One tyrosine of the target, 5-formyltetrahydrofolate cyclo-ligase from Bacillota, lies where separate parts of a 63-residue minibinder converge: it meets both the binder's second helix and its last residue. All structures and outcomes here come from computational prediction, not measurement, and real binding may differ.

Target sequence: MDKNTLRKEILSQRKAMSLEEVNKKSDQVTDLLLSSEYYKNAKNIMAYIDFRNEVKTERLIKTALKDKKNIIIPISVVETRQLILSQLLDYDNELESGTYGILEPKKEFIREVEPSCIDLVLIPGVAFDRRGFRIGYGAGYYDRFLEKVDKSAPKIALSFELQMVSNAFEGPHDFPVDSIITENEVIICKR

Starting binder: SIIEKVLDEVVKNPDEDAVFMLLYAYELYPQDFSEEEKKELFELVEKRDYEKLKKFGYRKFRR

In silico complex, binder last:
Amino acid sequence: MDKNTLRKEILSQRKAMSLEEVNKKSDQVTDLLLSSEYYKNAKNIMAYIDFRNEVKTERLIKTALKDKKNIIIPISVVETRQLILSQLLDYDNELESGTYGILEPKKEFIREVEPSCIDLVLIPGVAFDRRGFRIGYGAGYYDRFLEKVDKSAPKIALSFELQMVSNAFEGPHDFPVDSIITENEVIICKR
Amino acid sequence: SIIEKVLDEVVKNPDEDAVFMLLYAYELYPQDFSEEEKKELFELVEKRDYEKLKKFGYRKFRR
């Protein structure tokens, strides 16, 4: 088995989830995150905006804003495959659909922040193993970004159980996450 | 199809992961590609222009 065969199998299975199943399991993941010490201790949370049956982040973002936490979202710089960080204040009014189908901040609501301020990172992917290594979407945006984040900031993957694999086929320079939260459990990654 | 053929050509090549992901995403979610994007995609696939296909993928999957 190789990375692209796993990507194909997992993305097909994730696409097959109904909206109801995605919503239910995303709520279970969100509940586990919100009850965790990671969430309780965080002030500046980098959260992705979900795309195509990823674990949904709308409720966790809205809850964090209500709890007076800062939500930081990524903006992709395609030419360099880097992420710029922007503070989000209002999920419903500050986002628009970009040309790529992912919600991004409207230009008037871009509030750029430095990666050093982040104290919790929520990470998407295609697959994860229990050691914390991930199979991403193949463009390396998060790998480049994670090099800039304080090593003490927890890196937490949000994943459905179907995205868990026995081996992520990591390279020697791949950056593992600290924990993976699925609809069923919080996995503390050991290496 | 030409997409499926090129998918099979790149599936085991780790240097072409972004091309694989772009083409497989098109198979799963063709409705997410505009008519202009489909035209660009098929032109690049016919040419096997992997450098431009990678950049196309970087635009579509910002992950």
């Amino acid at each position: 088995m190789d990375k692209n065969t796993l990507r194909k199998e997992i993305l097909s299975q994730r696409k097959a989830m109904s909206l109801e199943e995605v919503n239910k399991k995303s709520d279970q993941v969100t509940d586990l995150l919100l009850s965790s010490e990671y969430y309780k201790n965080a002030k500046n949370i980098m959260a992705y905006i979900d795309f195509r049956n990823e674990v949904k982040t709308e409720r966790l973002i809205k809850t964090a804003l209500k709890d007076k936490k800062n939500i930081i979202i990524p903006i992709s710089v395609v030419e360099t495959r880097q992420l710029i960080l922007s503070q989000l204040l209002d999920y419903d009014n500050e986002l628009e659909s970009g040309t790529y189908g992912i919600l991004e901040p409207k230009k008037e609501f871009i509030r750029e922040v430095e990666p050093s301020c982040i104290d919790l990172v929520l990470i998407p992917g295609v697959a994860f193993d229990r050691r914390g290594f991930r199979i991403g979407y193949g463009a390396g945006y998060y790998d480049r970004f994670l090099e800039k984040v304080d090593k003490s900031a927890p890196k937490i993957a949000l994943s459905f159980e179907l995205q868990m694999v026995s081996n992520a086929f990591e390279g020697p320079h791949d950056f593992p996450v600290d924990s993976i939260i699925t609809e069923n459990e919080v996995i503390i990654c050991k290496r | 199809s030409i997409i499926e053929k090129v998918l099979d050509e790149v599936v085991k090549n780790p240097d072409e992961d972004a091309v694989f992901m772009l083409l497989y995403a098109y198979e799963l979610y063709p409705q997410d590609f505009s008519e202009e994007e489909k035209k660009e995609l098929f032109e690049l696939v016919e040419k096997r222009d992997y450098e431009k296909l990678k950049k196309f993928g970087y635009r579509k999957f910002r992950r």

That tyrosine is Tyr137. In the starting binder, the initial working design, helix 2 runs along the target helix bearing Asn4, Arg7, Lys8, Leu11 and Lys15. Helix 4 and the tail reach a largely loop-built surface that includes target Glu54 and Tyr100.

## Design 1: positions 20 and 24

With p.Phe20Asp and p.Tyr24Phe in helix 2, the binder is predicted to fall far short of the working design. Originally, Phe20 rests against target Asn4, while Tyr24 touches target Lys8 and Leu11 and hydrogen-bonds to the Lys8 backbone. The variant cannot be placed reliably, so the lost ring, the new charge or the missing hydroxyl could each be responsible.

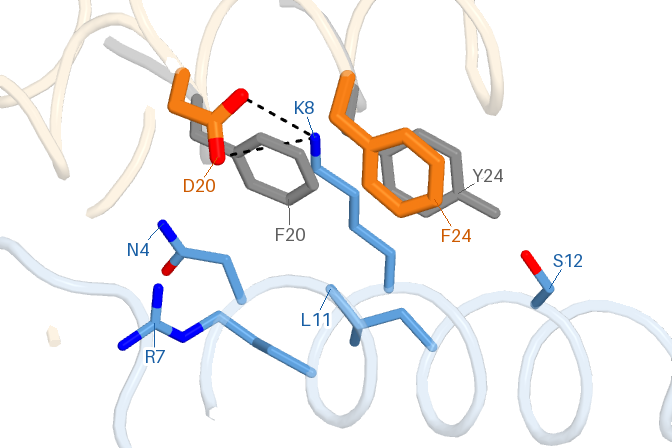
Changes p.Phe20Asp and p.Tyr24Phe, with old side chains gray, new ones orange, and target Asn4, Lys8 and Leu11 blue. Dashes in these pictures mark polar contacts in a single prediction; some don't hold up in repeat predictions, and the text doesn't count them.

## Design 2: positions 62 and 63

Pairing p.Arg62Leu with p.Arg63Thr in the tail is likely a large setback. Leu62 keeps the contacts with target Ser76 and Tyr100 but loses the salt bridge to Glu104. Thr63 touches target Tyr137 and Tyr142, giving up arginine's salt bridge to Glu54 and hydrogen bond to the Ile49 backbone. These acidic partners plausibly favor long, positive side chains, though the cost cannot be divided between the changes.

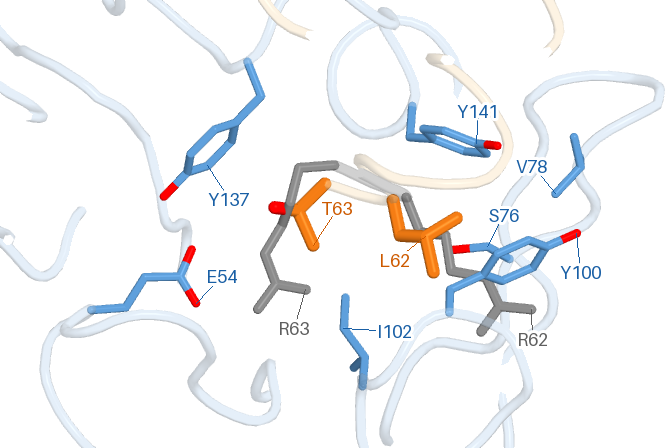
Changes p.Arg62Leu and p.Arg63Thr among target Glu54, Ser76, Tyr100 and Tyr137.

## Design 3: positions 10 and 21

After p.Val10His and p.Met21Tyr, the modelled binder holds the target far more loosely than the working design does. Position 10, in helix 1, only grazes target Asn4 either way. In helix 2, Tyr21 retains methionine's contacts with target Leu11 and Tyr137 but not Arg7, and binder Val11 and Asp17 lose their hydrogen bonds to Asn4. A rigid ring may fit less well than flexible methionine, although histidine could contribute.

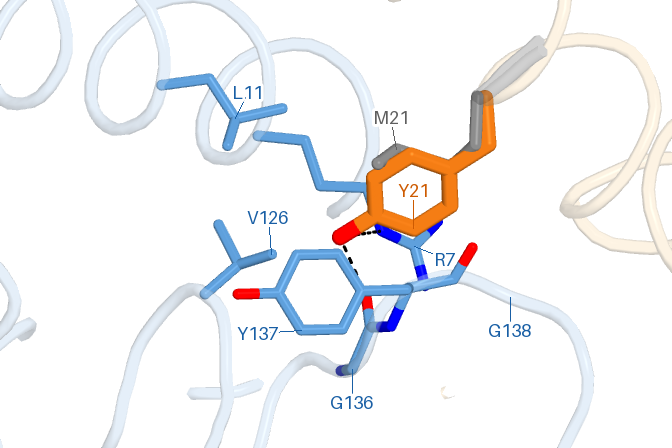
Change p.Met21Tyr beside target Arg7, Leu11 and Tyr137.

## Design 4: positions 20 and 59

Together, p.Phe20Leu and p.Arg59Thr leave a weaker predicted binder. Leu20 still meets target Asn4, and Thr59, in helix 4, keeps target Val78 while adding Tyr100. However, hydrogen bonds from binder Val11, Asp17 and Tyr24 to the target helix disappear, suggesting a poorer fit there that cannot be assigned to either change alone.

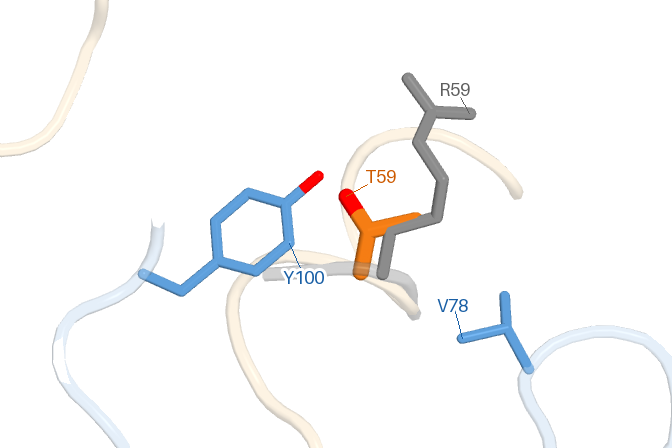
Change p.Arg59Thr with target Val78 and Tyr100.

## Design 5: position 11

Predicted binding with p.Val11Lys holds about level. This helix 1 residue keeps its backbone hydrogen bond to target Asn4, a bond that needs no particular side chain. Lysine adds packing and a hydrogen bond with target Thr5, perhaps offset by the cost of ordering its flexible chain. The working design keeps valine.

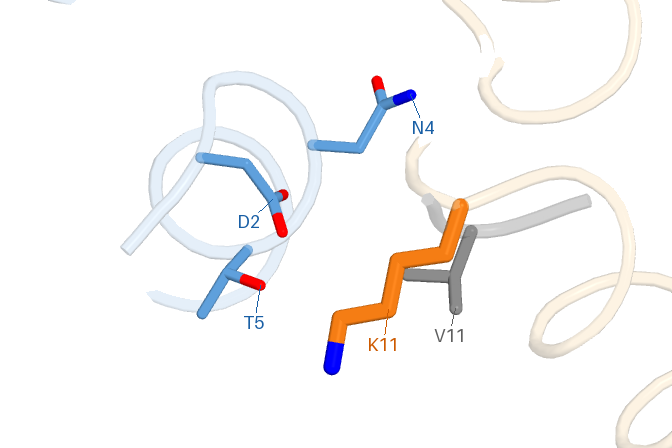
Change p.Val11Lys near target Asp2, Asn4 and Thr5.

## Design 6: position 25

With p.Ala25Leu in helix 2, the binder is expected to outbind the working design. Alanine only brushes target Arg52, and leucine only brushes Leu11 and Tyr137, while binder Arg62 gains contact with target Val78 and Tyr141. The larger nonpolar side chain may fill spare room, but its own contacts explain little. The change is carried forward.

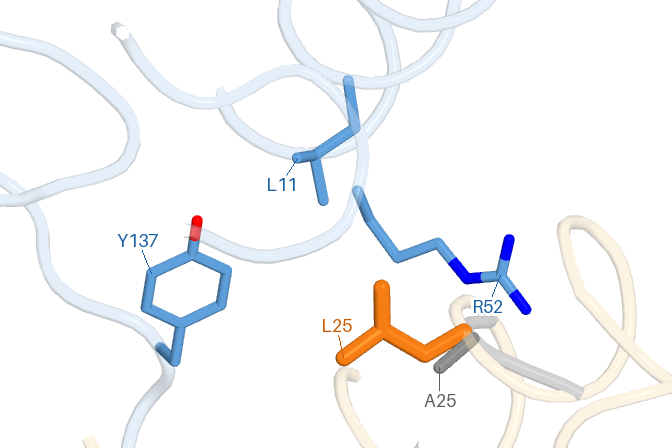
Change p.Ala25Leu amid target Leu11, Arg52 and Tyr137.

## Design 7: position 24

The change p.Tyr24Leu is likely an improvement. Leucine stays against target Lys8 but gives up tyrosine's hydrogen bond and its contact with Leu11. Nearby, binder Leu25 settles against target Arg52 and binder Leu28 against target Ser12, while binder Met21, Phe61 and Arg62 shed some packing. A smaller hydrophobic residue may let helix 2 seat better. Leu24 joins the working design.

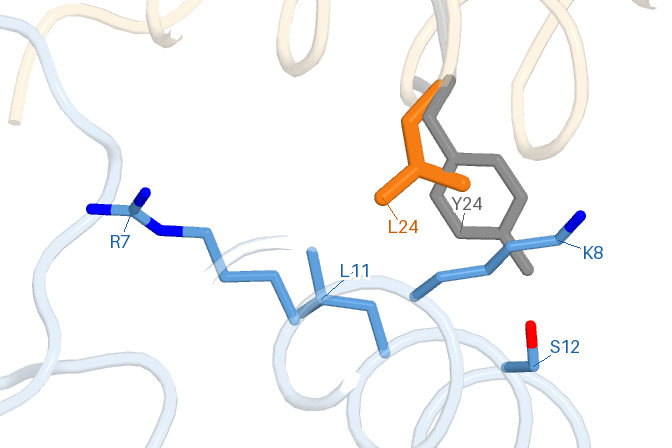
Change p.Tyr24Leu facing target Lys8, Leu11 and Ser12.

## Design 8: position 61

After p.Phe61Ile, the binder's computed grip is far looser than the working design's. Phe61, at the end of helix 4, lies against target Ala139. The isoleucine variant has no dependable bound arrangement, so contacts cannot explain the drop. Phenylalanine stays.

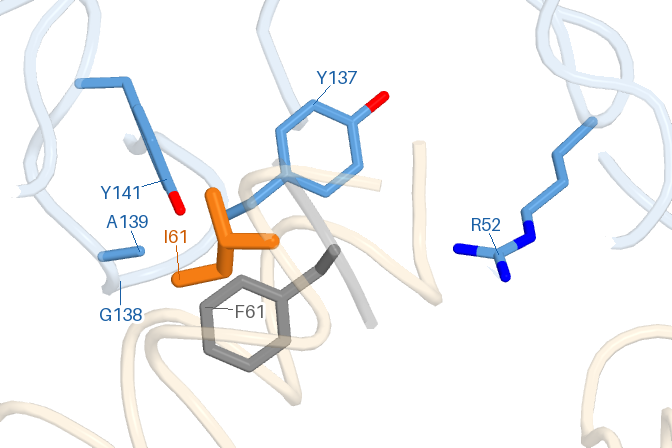
Change p.Phe61Ile, overlaid on the earlier pose, near target Tyr137, Gly138 and Ala139.

## Design 9: positions 25 and 31

Combining p.Leu25Glu and p.Gln31Lys leaves a far weaker binder in the prediction. Beforehand, Leu25 leans on target Arg52, and the loop residue Gln31 skims target Tyr100; afterward, no trustworthy placement emerges. Glutamate might seem a partner for Arg52, but charge near target Leu11 and Tyr137 may be costly. The lysine's share is unknown.

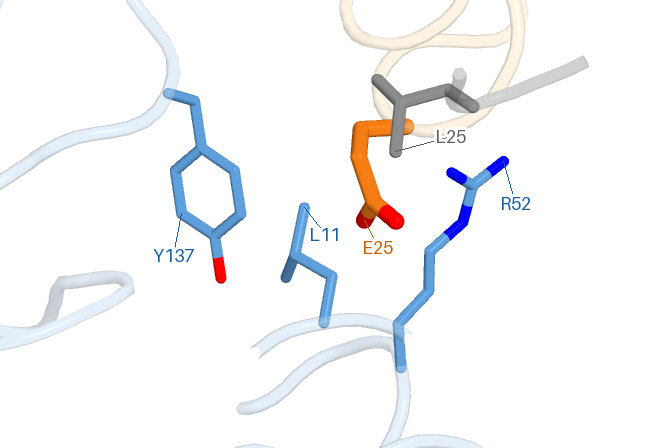
Change p.Leu25Glu with target Leu11, Arg52 and Tyr137.

## Design 10: position 20

Modelled binding with p.Phe20Trp worsens sharply. Tryptophan keeps phenylalanine's contact with target Asn4 and adds Lys8, yet binder Val11 loses its packing and backbone hydrogen bond with Asn4. The bulkier ring may push helix 1 away from the target.

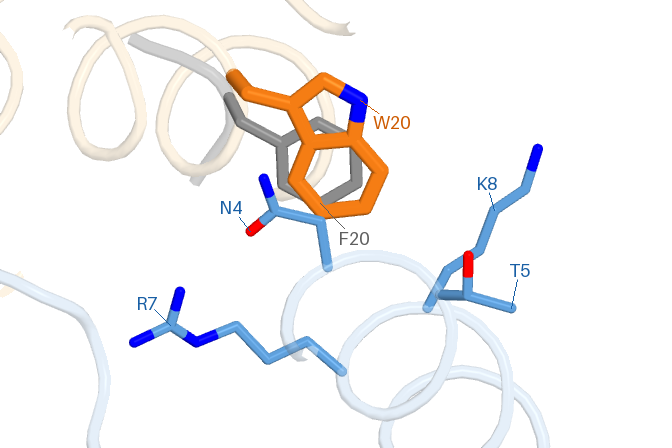
Change p.Phe20Trp alongside target Asn4, Thr5, Arg7 and Lys8.

## Design 11: positions 60 and 61

With p.Lys60Phe and p.Phe61Ile in helix 4, the binder is predicted to outbind the working design. Lys60 hardly reaches the target, whereas Phe60 lies against Tyr100 and hydrogen-bonds through its backbone to target Arg52. Ile61 keeps target Ala139 and adds Tyr137, and binder Met21 regains target Leu11.

Since p.Phe61Ile alone fares badly in design 8, Phe60 makes the difference when isoleucine is present, perhaps by anchoring the helix end through aromatic packing. Phe60 alone is untested. Both changes are carried forward.

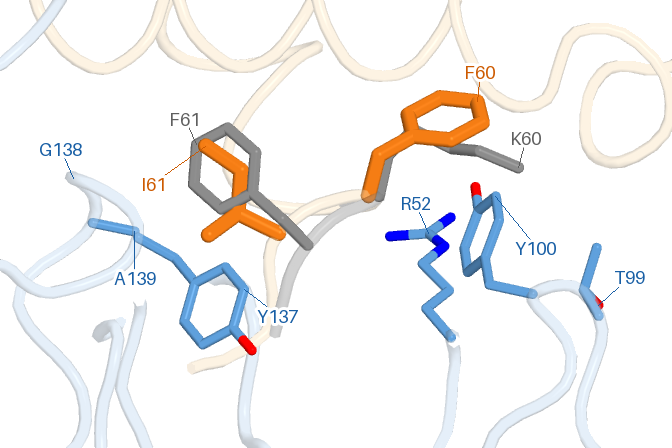
Changes p.Lys60Phe and p.Phe61Ile among target Arg52, Tyr100, Tyr137 and Ala139.

## Design 12: position 8

The change p.Asp8Glu is likely a major setback. Asp8, in helix 1, has no persistent target contact, and glutamate keeps its charge while adding just a methylene. Even so, the variant finds no reliable position on the target, a result the contacts leave unexplained.

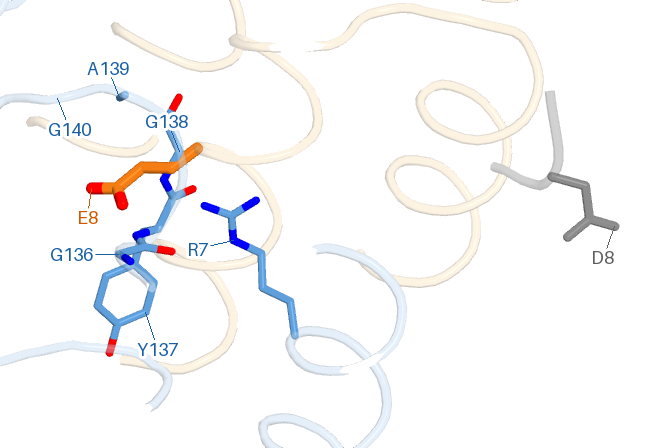
Change p.Asp8Glu, overlaid on the earlier pose, with target Arg7, Tyr137 and Gly138.

## Design 13: position 50

After p.Tyr50Phe, the binder is expected to hold on about as tightly as the working design. Neither ring at this helix 4 position steadily engages the target, so the hydroxyl seems dispensable. Tyrosine is retained.

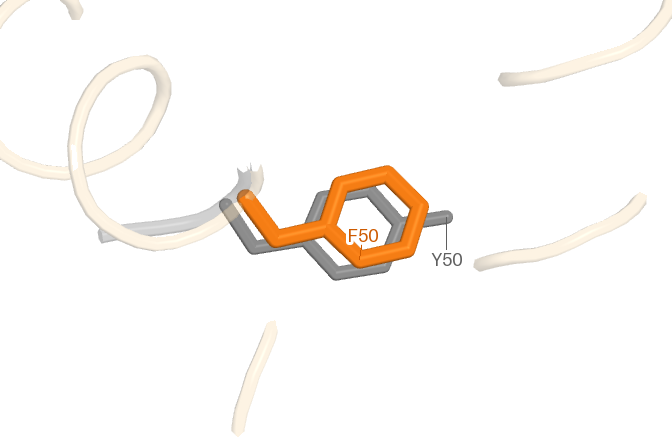
Change p.Tyr50Phe, with no target residue close enough to draw.

## Design 14: positions 24 and 63

The changes p.Leu24Gly and p.Arg63Val leave a much weaker predicted binder. Glycine abandons leucine's contact with target Lys8 and may destabilize helix 2. Val63, like threonine earlier, touches target Tyr137 and Tyr142 but loses the polar links to Glu54 and Ile49. Either change could dominate, and a new salt bridge from binder Glu27 to target Lys8 does not compensate.

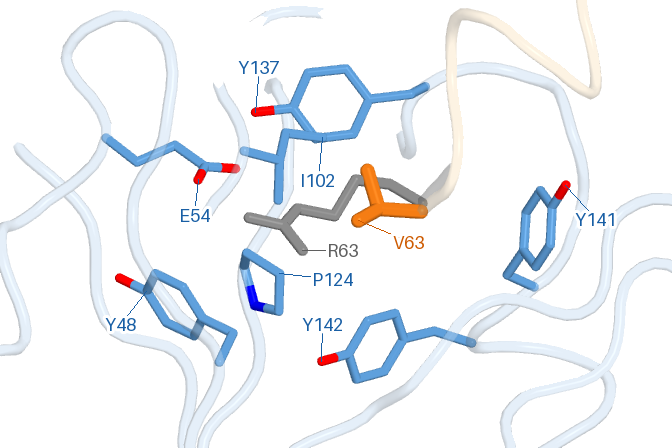
Change p.Arg63Val among target Tyr48, Glu54, Tyr137 and Tyr142.

## Design 15: positions 11 and 61

Computed binding with p.Val11Ala and p.Ile61Phe worsens. Alanine loses valine's packing and backbone hydrogen bond with target Asn4. Phe61 keeps target Tyr137 and Ala139 and adds Gly138. The lost contacts suggest alanine is too small at position 11, but neither change is isolated.

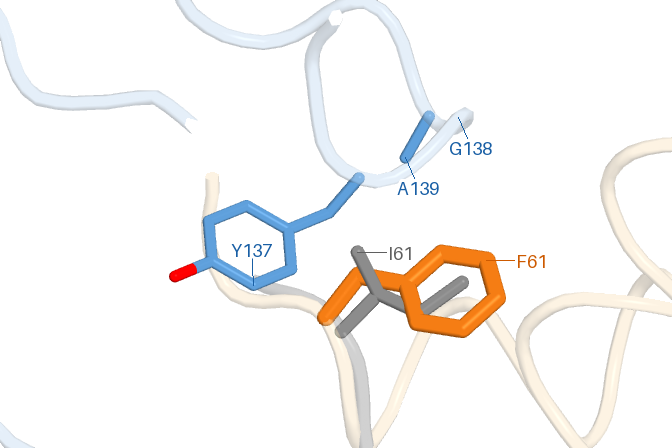
Change p.Ile61Phe beside target Tyr137, Gly138 and Ala139.

## The resulting binder

Design 11 is the best overall, predicted to bind far better than the start, with a confidently modelled interface. It carries p.Tyr24Leu, p.Ala25Leu, p.Lys60Phe and p.Phe61Ile.

Final binder: SIIEKVLDEVVKNPDEDAVFMLLLLYELYPQDFSEEEKKELFELVEKRDYEKLKKFGYRFIRR

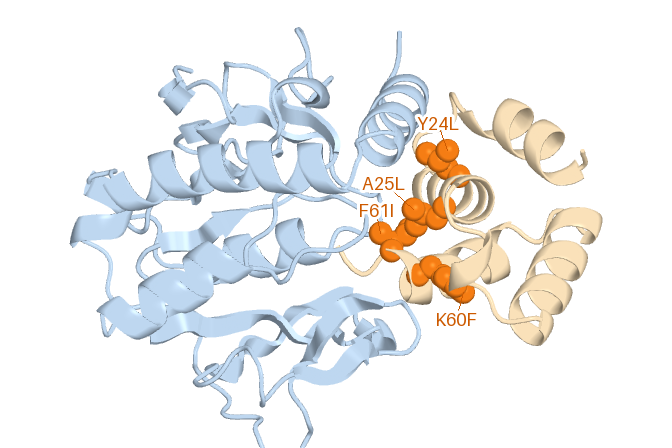
The final complex, with the target pale blue, the binder pale orange, and side chains that differ from the start as orange spheres.

## What this target wants

Along the target helix, the predictions favor nonpolar binder side chains of well-matched size: Phe20, Met21, Leu24 and Leu28, with Leu25 against target Arg52. They also favor keeping binder Val11 and Asp17 hydrogen-bonded to target Asn4. Salt bridges from binder Asp17 to target Arg7, and from binder Asp32 to target Arg52, flank this patch, though neither is tested directly.

At the binder's C-terminal end, they favor aromatic Phe60 against target Tyr100, paired with Ile61, and arginines at 62 and 63 to meet target Glu104 and Glu54.

They argue against tryptophan at 20, glutamate at 8, and Ile61 without Phe60. Paired changes also caution, less conclusively, against acids at 20 or 25, tyrosine at 21, very small residues at 11 or 24, and short, neutral replacements for the tail arginines.